The target was a bacterial transcriptional regulator, possibly a single domain of the full protein.

Target sequence: MDQLTDVLTAISHPTRRAIIGSLANGPATFLAVARPFNTALNAVNKHLKLLERAGLVERRKQGREVYISLRGEPLKQVALWVHEYERFWNERLDLFQQYFNEANEFKEANKREKEYKKNSTKKNKEK

Starting minibinder sequence: DDFDEDDFKLIIEMIKNPELPKKLFEKIVKDNGGDPEEAIKELREIVRKAFSSLRELLKFLFNS

Folding the sequences together gives this model.
């Protein structure tokens, strides 16, 4: 569950989604990742730390350079869980619907019973 | 595009809080003048949009 929340939080920001997209073609240096975004380098690094905490990116040193690469497995896991949680919600809503359908049928049955009794009493009084 | 951080906050709450279906239903019923049929209809659309949008986003990110 914490992994699910971490991934959802990590992809919730459009800049972080763009970073993921830029890494789809392969690893890149920090500066290559940061260049298209026109934002401060420390802000890009904060985005990368959130992606790293979610397991969506990893950093590797190669010589003096640090390369950023995409890890897709957490996205795949979240996609699987999203299906199950959507099913949970729909099942809950089905139960609400069933509850109110049954309550409405009960009210309609009682209303018809009252109408029969009222009409029967009215006939007796008119005689 | 239309999927923002508030949408993600809702989805995260929808996943983490098992009491949220009842709480959200009750809130929407109150907002719709006490009509439970309209509240259920509105809530189904919220759920459908939230999870459909999330699936589309995940598909886009995974295939990028």
């Amino acid at each position: 569950m914490d992994q699910l929340t971490d991934v959802l939080t990590a992809i919730s920001h459009p800049t972080r989604r763009a970073i993921i997209g830029s890494l789809a073609n392969g690893p890149a240096t920090f500066l290559a990742v940061a260049r298209p975004f026109n934002t401060a380098l420390n802000a890009v690094n904060k985005h990368l730390k959130l992606l790293e905490r979610a397991g969506l990116v990893e950093r590797r040193k190669q010589g003096r350079e640090v390369y950023i690469s995409l890890r897709g497995e957490p996205l795949k896991q979240v996609a699987l869980w999203v299906h199950e949680y959507e099913r949970f919600w729909n099942e809950r809503l089905d139960l609400f619907q069933q509850y109110f359908n049954e309550a409405n049928e009960f009210k309609e049955a009682n209303k018809r019973e009252k109408e029969y009794k009222k009409n029967s009493t009215k006939k007796n009084k008119e005689k | 595009d239309d999927f923002d951080e508030d949408d993600f906050k809702l989805i995260i709450e929808m996943i983490k809080n098992p009491e949220l279906p009842k709480k959200l239903f009750e809130k929407i019923v109150k907002d719709n003048g006490g009509d439970p049929e309209e509240a259920i209809k509105e809530l189904r659309e919220i759920v459908r949009k939230a999870f459909s949008s999330l699936r589309e986003l995940l598909k886009f990110l995974f295939n990028s």

All structures and effects on binding described here were inferred by computation, and none was observed experimentally.

The first mutant combined Glu5Asn and Leu57Ile. In the starting binder, Glu5 in helix 1 grazed target Ser12, and Leu57 in helix 3 lay against target Arg17. The pair was predicted to be deleterious and was dropped. Ile57 still met Arg17, but Asn5 had no stable partner, and binder Met14 and Leu20 lost interactions with target Trp89. Those distant losses suggested an unfavorable adjustment of the fit.

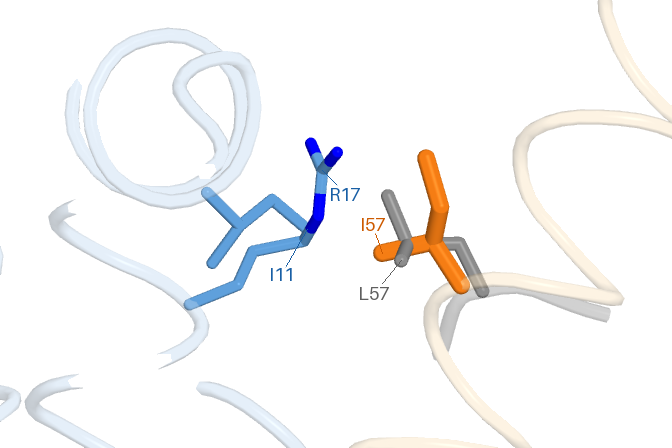
Leu57Ile is shown beside target Ile11 and Arg17, with the old side chain gray, the new one orange and target residues blue. The close-ups each come from a single predicted structure, whose polar contacts are dashed; a bond that most other predictions lack is treated as absent in the text.

Lys22Met, Ile40Val and Arg55Lys were next applied to the starting binder. Lys22 in helix 2 brushed target Phe96, while in helix 3 Ile40 contacted target Phe96 and Gln97 and Arg55 formed a salt bridge with target Glu86. The calculation strongly disfavored this mutant. Met22 packed against Phe96, Val40 reached only Gln97, and Lys55 kept the bridge while adding target Val82. These local contacts did not explain so large a penalty.

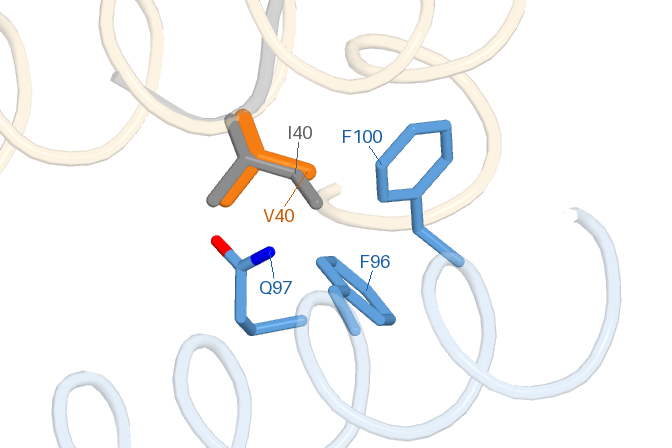
Ile40Val is shown with target Phe96, Gln97 and Phe100.

Another mutant of the starting binder carried Leu20Phe, at a helix 2 residue resting on target Trp89, and Ile40Leu, beside target Phe96 and Gln97. It was expected to hurt binding considerably. Leu40 retained both partners, but Phe20 made no lasting contact, and binder Pro21 left target Arg92 and Phe96. The larger ring may have unsettled helix 2.

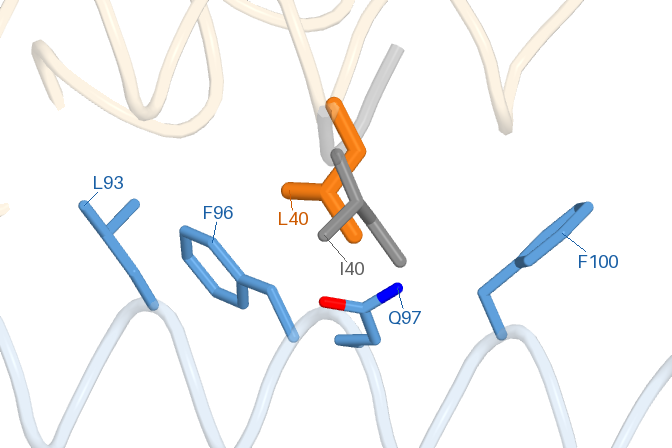
Ile40Leu is shown among target Leu93, Phe96, Gln97 and Phe100.

Ile11Val and Phe62Ile altered opposite ends of the binder. Its Ile11 had only marginal contact with target Leu8, and Phe62, late in helix 3, leaned on target Lys76. This mutant was predicted to be beneficial and replaced the start as the best design so far. Val11 had no persistent partner, whereas Ile62 touched target Leu75 as well as Lys76. A compact aliphatic side chain may have fitted there better than a ring, although the changes were not separated.

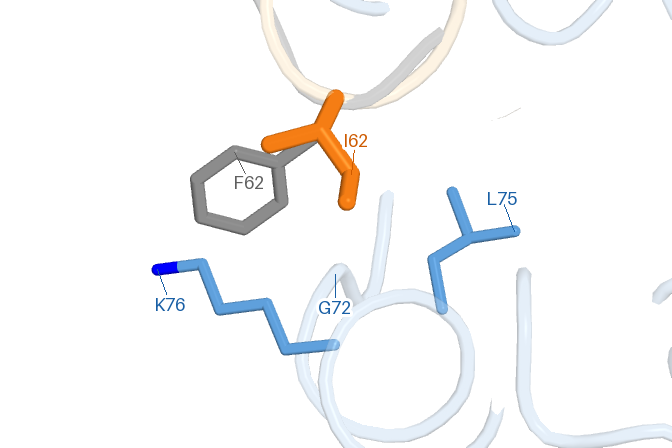
Phe62Ile is shown with target Gly72, Leu75 and Lys76.

On that background, Asn17Asp was paired with Ile40Val. Binder Asn17 sat in a loop without regular target contact, and Ile40 now touched target Phe96, Gln97 and Phe100. The calculation disfavored the pair. Asp17 also stayed clear of the target, and the shorter Val40 lost Phe100. Reduced packing in this pose, or the new charge in the loop, could have been responsible.

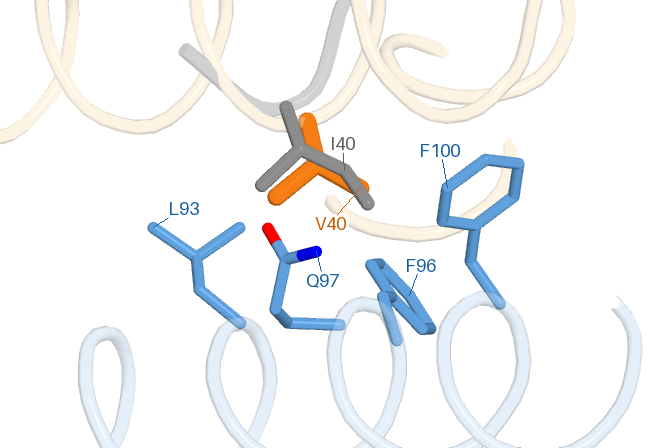
Ile40Val is shown beside target Leu93, Phe96, Gln97 and Phe100.

Met14Ile and Ile15Leu changed neighbors in helix 1. Met14 packed against target Trp89 and hydrogen-bonded to it through the backbone, while Ile15 contacted target Leu4 and Tyr85. The mutant was predicted to be strongly deleterious. The hydrogen bond from position 14 moved to Tyr85, Leu15 turned to target Leu8, Trp81 and Tyr85, and binder Phe8 lost Leu8. Both replacements were hydrophobic, so side-chain shape probably mattered here.

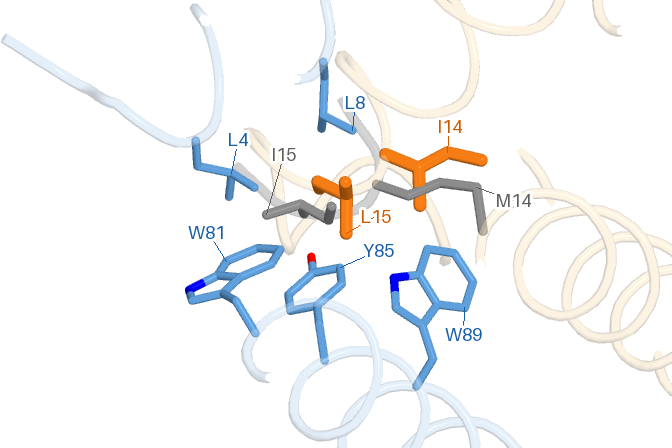
Ile15Leu and Met14Ile are shown with target Leu4, Leu8, Trp81, Tyr85 and Trp89.

Phe8Leu was then combined with Lys22Met and Ile40Val. The ring of binder Phe8, in helix 1, covered target Leu8, Ile11 and Ser12; Lys22 skimmed target Phe96, and Ile40 met Phe96, Gln97 and Phe100. The combination was expected to hurt and was set aside. Met22 settled on Phe96, but the leucine at position 8 kept only Ser12, and Val40 only Gln97. The lost hydrophobic coverage plausibly outweighed the gain.

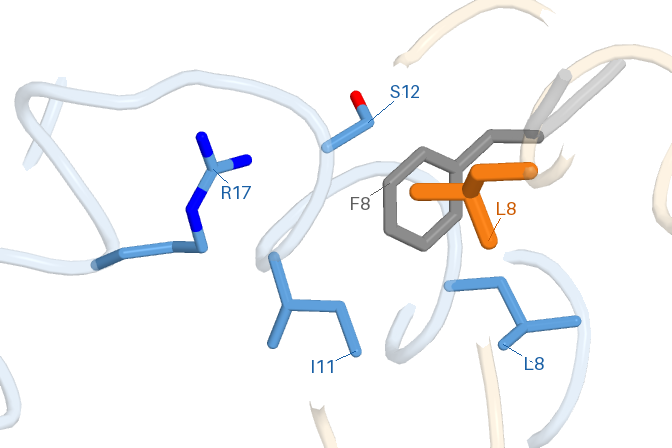
Phe8Leu is shown with target Leu8, Ile11, Ser12 and Arg17.

Phe8Val replaced the same ring, this time alongside Arg44Asn in helix 3. Arg44 had packed on target Leu93, hydrogen-bonded to its backbone and formed a salt bridge with target Asp94. The calculation favored the best design so far over this mutant. Val8 touched only target Ser12. Asn44 stayed on Leu93 and hydrogen-bonded to target Trp89, but, being neutral, could not replace the bridge. Either loss may have contributed.

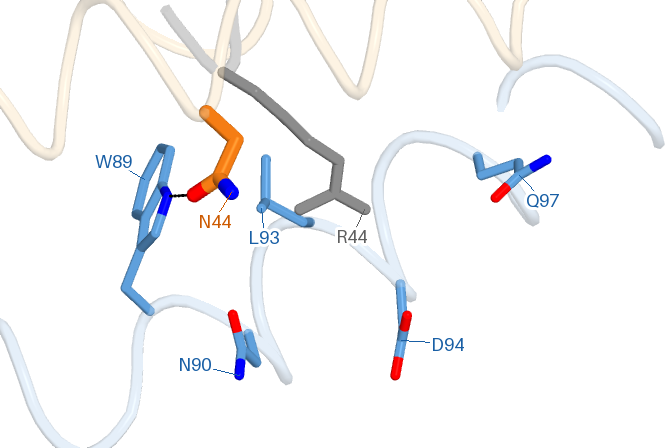
Arg44Asn is shown with target Trp89, Asn90, Leu93, Asp94 and Gln97.

The next mutant contained Phe3Leu, Ile15Phe and Pro21Ala. Binder Phe3, in the N-terminal loop, lay at the edge of target Arg17, Ile15 contacted target Leu4 and Tyr85, and Pro21 met target Trp89, Arg92 and Phe96. A large deleterious effect was predicted. Leu3 gained a backbone hydrogen bond to Arg17, and Ala21 lost Arg92. Phe15 spread onto target Leu8 while binder Phe8 lost that residue, suggesting that bulk at position 15 competed with existing packing.

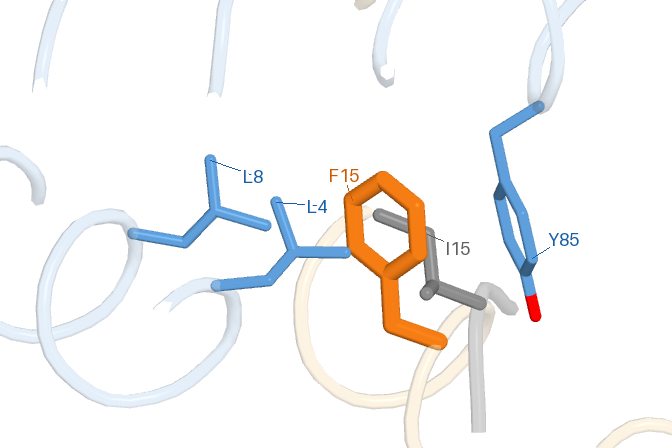
Ile15Phe is shown with target Leu4, Leu8 and Tyr85.

Leu58Trp and Ile62Leu both lay in helix 3, where Leu58 rested on target Val78 and Ala79 and Ile62 on target Leu75 and Lys76. This pair was expected to hurt substantially. Leu62 kept the same partners, and Trp58 extended to target Ile11, Leu75 and Val82. However, binder Met14 and Leu20 lost interactions with target Trp89. The indole may have been too large to fit without displacing the binder.

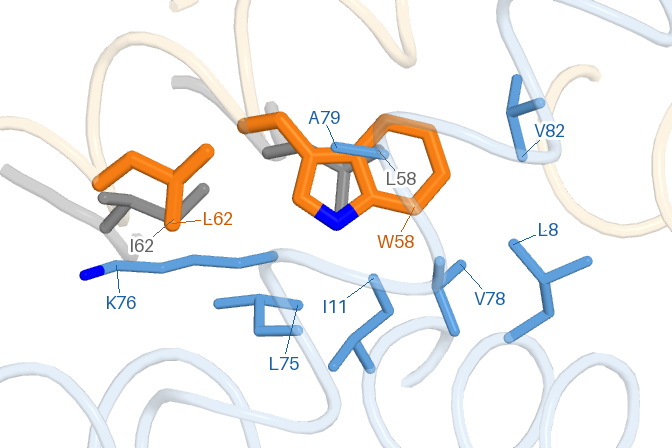
Leu58Trp and Ile62Leu are shown with target Leu8, Ile11, Leu75, Lys76, Val78, Ala79 and Val82.

Ile15Ala, Phe25Leu and Glu37Ile placed a change in each binder helix. Ile15 had touched target Leu4 and Tyr85, Phe25 had touched target Phe96 and Phe100, and Glu37 had no stable partner at this stage. The calculation favored the mutant, which became the best design so far.

The pose shifted, with Ala15 against target Leu4 and Trp81, Leu25 against Phe96, and Ile37 against target Gln97 and Phe100. Binder Val11 gained target Leu8 and Trp81, while Met14 and Leu20 left target Trp89. The small alanine may have let helix 1 settle differently, and Ile37 offered nonpolar surface to Phe100, but no single change could be credited.

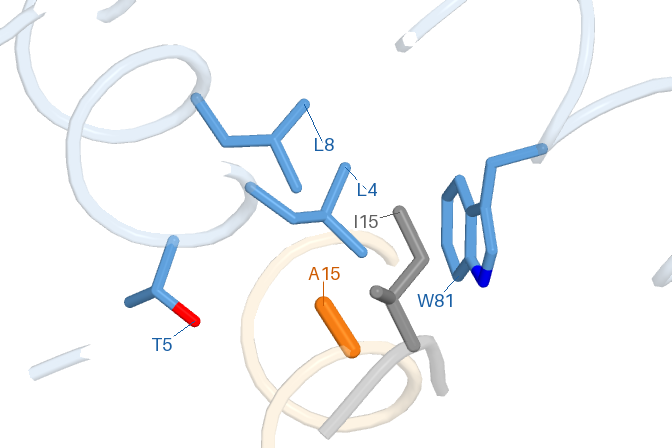
Ile15Ala is shown with target Leu4, Thr5, Leu8 and Trp81, with the old binder overlaid on the new pose.

In the shifted pose, Glu5Gln and Arg55Lys altered binder residues that formed salt bridges with target Arg17 and Glu86, respectively. The mutant was predicted to be markedly deleterious. Neutral Gln5 lost its bridge and merely brushed target Ser12, while Lys55 kept its bridge and touched target Val82. The missing charge pair was a likely cost. Lysine may also have been a poor substitute for arginine, since both mutants containing Lys55 fared badly.

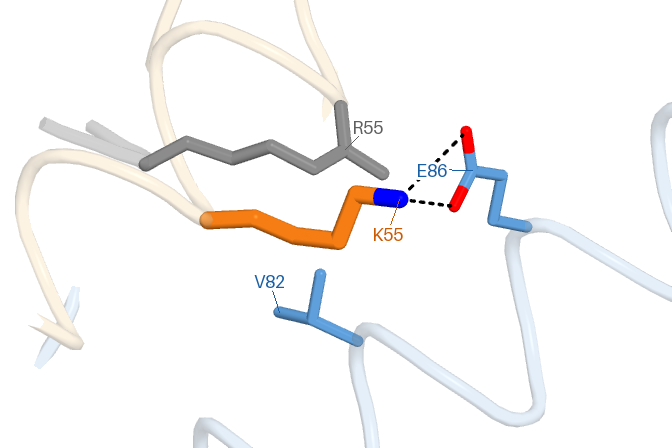
Arg55Lys is shown with target Val82 and Glu86.

Phe8Ser, Lys22Val and Val47Tyr followed. Binder Phe8 still covered target Leu8, Ile11 and Ser12, Lys22 now lay on target Trp89 near the like charge of Arg92, and Val47 in helix 3 scarcely reached target Glu86. The calculation disfavored the set. Val22 stayed on Trp89, and Tyr47 packed against target Trp89, Asn90 and Leu93, with hydrogen bonds to Asn90. Ser8, however, offered only a hydrogen bond to the Leu8 backbone, probably too little to replace the ring.

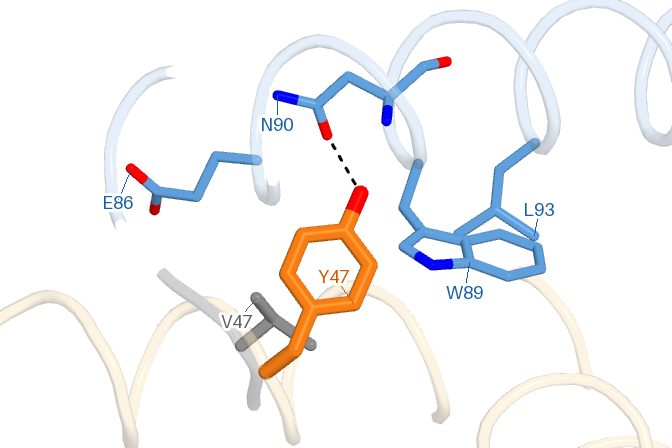
Val47Tyr is shown with target Glu86, Trp89, Asn90 and Leu93.

Pro36Gly and Ser64Gln changed the start of helix 3, where Pro36 met target Phe100, and the binder's C-terminus, where Ser64 met target Ala24. They were expected to hurt relative to the best design so far. Gly36 hardly reached Phe100, and Gln64 only skimmed target Arg17, Gly21 and Ala24. Looser packing at both ends of the helix was a plausible cause.

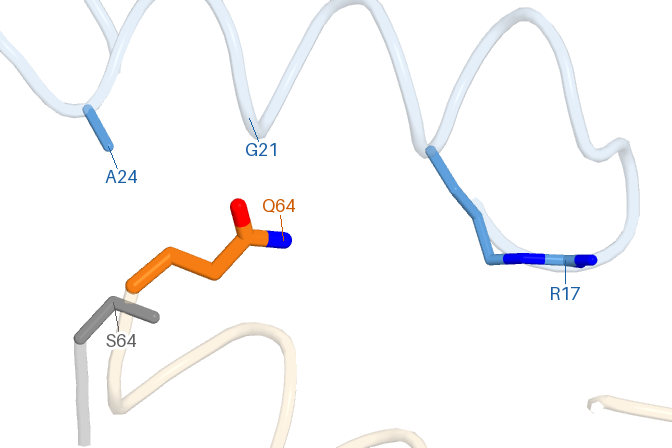
Ser64Gln is shown with target Arg17, Gly21 and Ala24.

Pro21Asp and Leu57Gln introduced polar side chains into the binder where Pro21 contacted target Tyr85 and Trp89 and Leu57 contacted target Ile11 and Arg17. The calculation disfavored them by a wide margin. Asp21 formed a salt bridge with target Arg92, and Gln57 hydrogen-bonded to Arg17, but they gave up Tyr85 and Ile11, respectively. The new polar interactions apparently did not repay the loss of nonpolar packing.

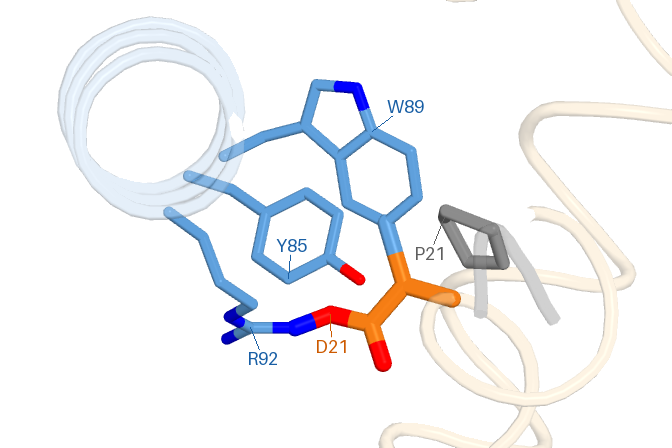
Pro21Asp is shown with target Tyr85, Trp89 and Arg92.

Lys22Met and Ile40Val were also applied on their own to the best design so far. Lys22 lay on target Trp89 close to Arg92, and Ile40 touched target Leu93, Phe96, Gln97 and Phe100. The pair was predicted to be beneficial and was carried forward. Met22 spanned Trp89 and Phe96, while Val40 kept Leu93 and Gln97. Methionine probably suited the aromatic surface and relieved repulsion from Arg92. The earlier mutants containing this pair had a different pose and an additional change, either of which could explain their poorer results.

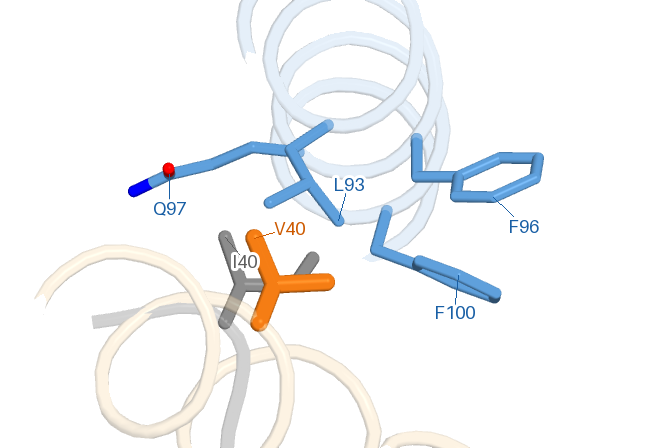
Ile40Val is shown against target Leu93, Phe96, Gln97 and Phe100.

Phe8Leu and Ser64Gln were made on this new background. Binder Phe8 contacted target Leu8, Ile11 and Ser12, and Ser64 packed on target Ala24 and hydrogen-bonded to its backbone. The mutant was expected to hurt greatly and was not kept. The leucine again reached only Ser12, Gln64 lost the hydrogen bond, and binder Val11 and Ala15 left target Leu8 and Leu4, respectively. The ring may have helped to hold helix 1 in place.

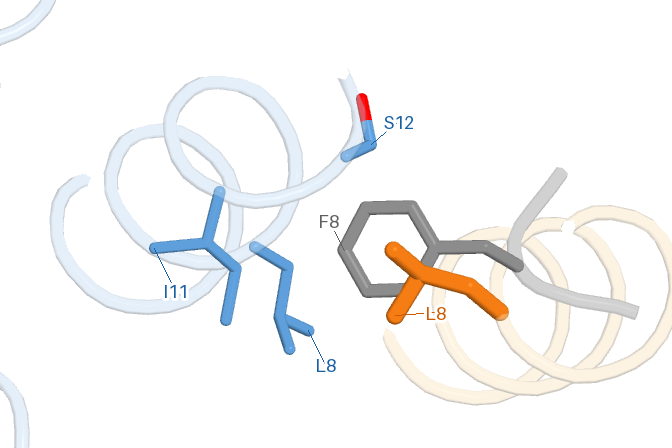
Phe8Leu is shown with target Leu8, Ile11 and Ser12.

The best design overall carried Ile11Val, Ile15Ala, Lys22Met, Phe25Leu, Glu37Ile, Ile40Val and Phe62Ile. The calculation strongly favored it over the start, and its interface was modelled with confidence.

Final sequence: DDFDEDDFKLVIEMAKNPELPMKLLEKIVKDNGGDPIEAVKELREIVRKAFSSLRELLKFLINS

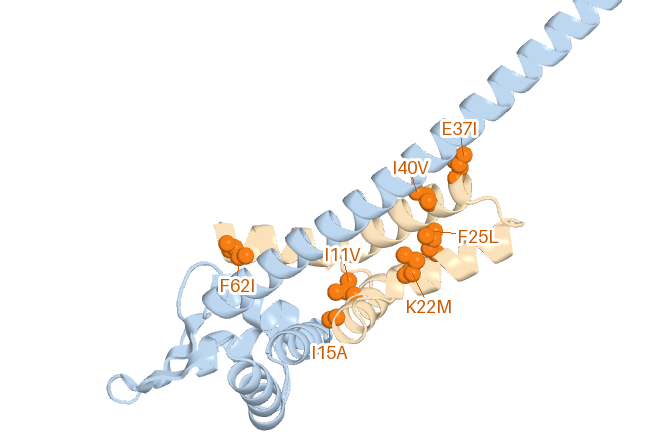
The final complex is shown with the target pale blue, the binder pale orange and the side chains that differ from the start as orange spheres.

Taken together, the predictions favored a largely hydrophobic interface with closely matched side-chain sizes, although every mutant combined changes and individual preferences remained inferences. In helix 1, they favored a phenylalanine at position 8 over target Leu8, Ile11 and Ser12, and small nonpolar residues at 11 and 15 against target Trp81. In helix 2, Pro21, Met22 and Leu25 covered target Tyr85, Trp89 and Phe96. In helix 3, Pro36 met target Phe100, Val40 and Leu43 met Leu93, and the unvaried Phe51 lay among Trp81, Val82, Tyr85 and Glu86. Aliphatic residues at 54, 58, 61 and 62 lined the target surface around Leu75 and Val78, and a small serine at 64 suited target Ala24.

The favored charges complemented the target, with binder Asp1 and Glu5 at Arg17, Arg44 at Asp94, and Arg55 at Glu86. The predictions argued against removing the ring at position 8, placing large aromatics at 15, 20 or 58, putting polar residues at 21 and 57, and altering the salt-bridging side chains. Added contacts were generally not favored when they came at the expense of existing hydrophobic packing.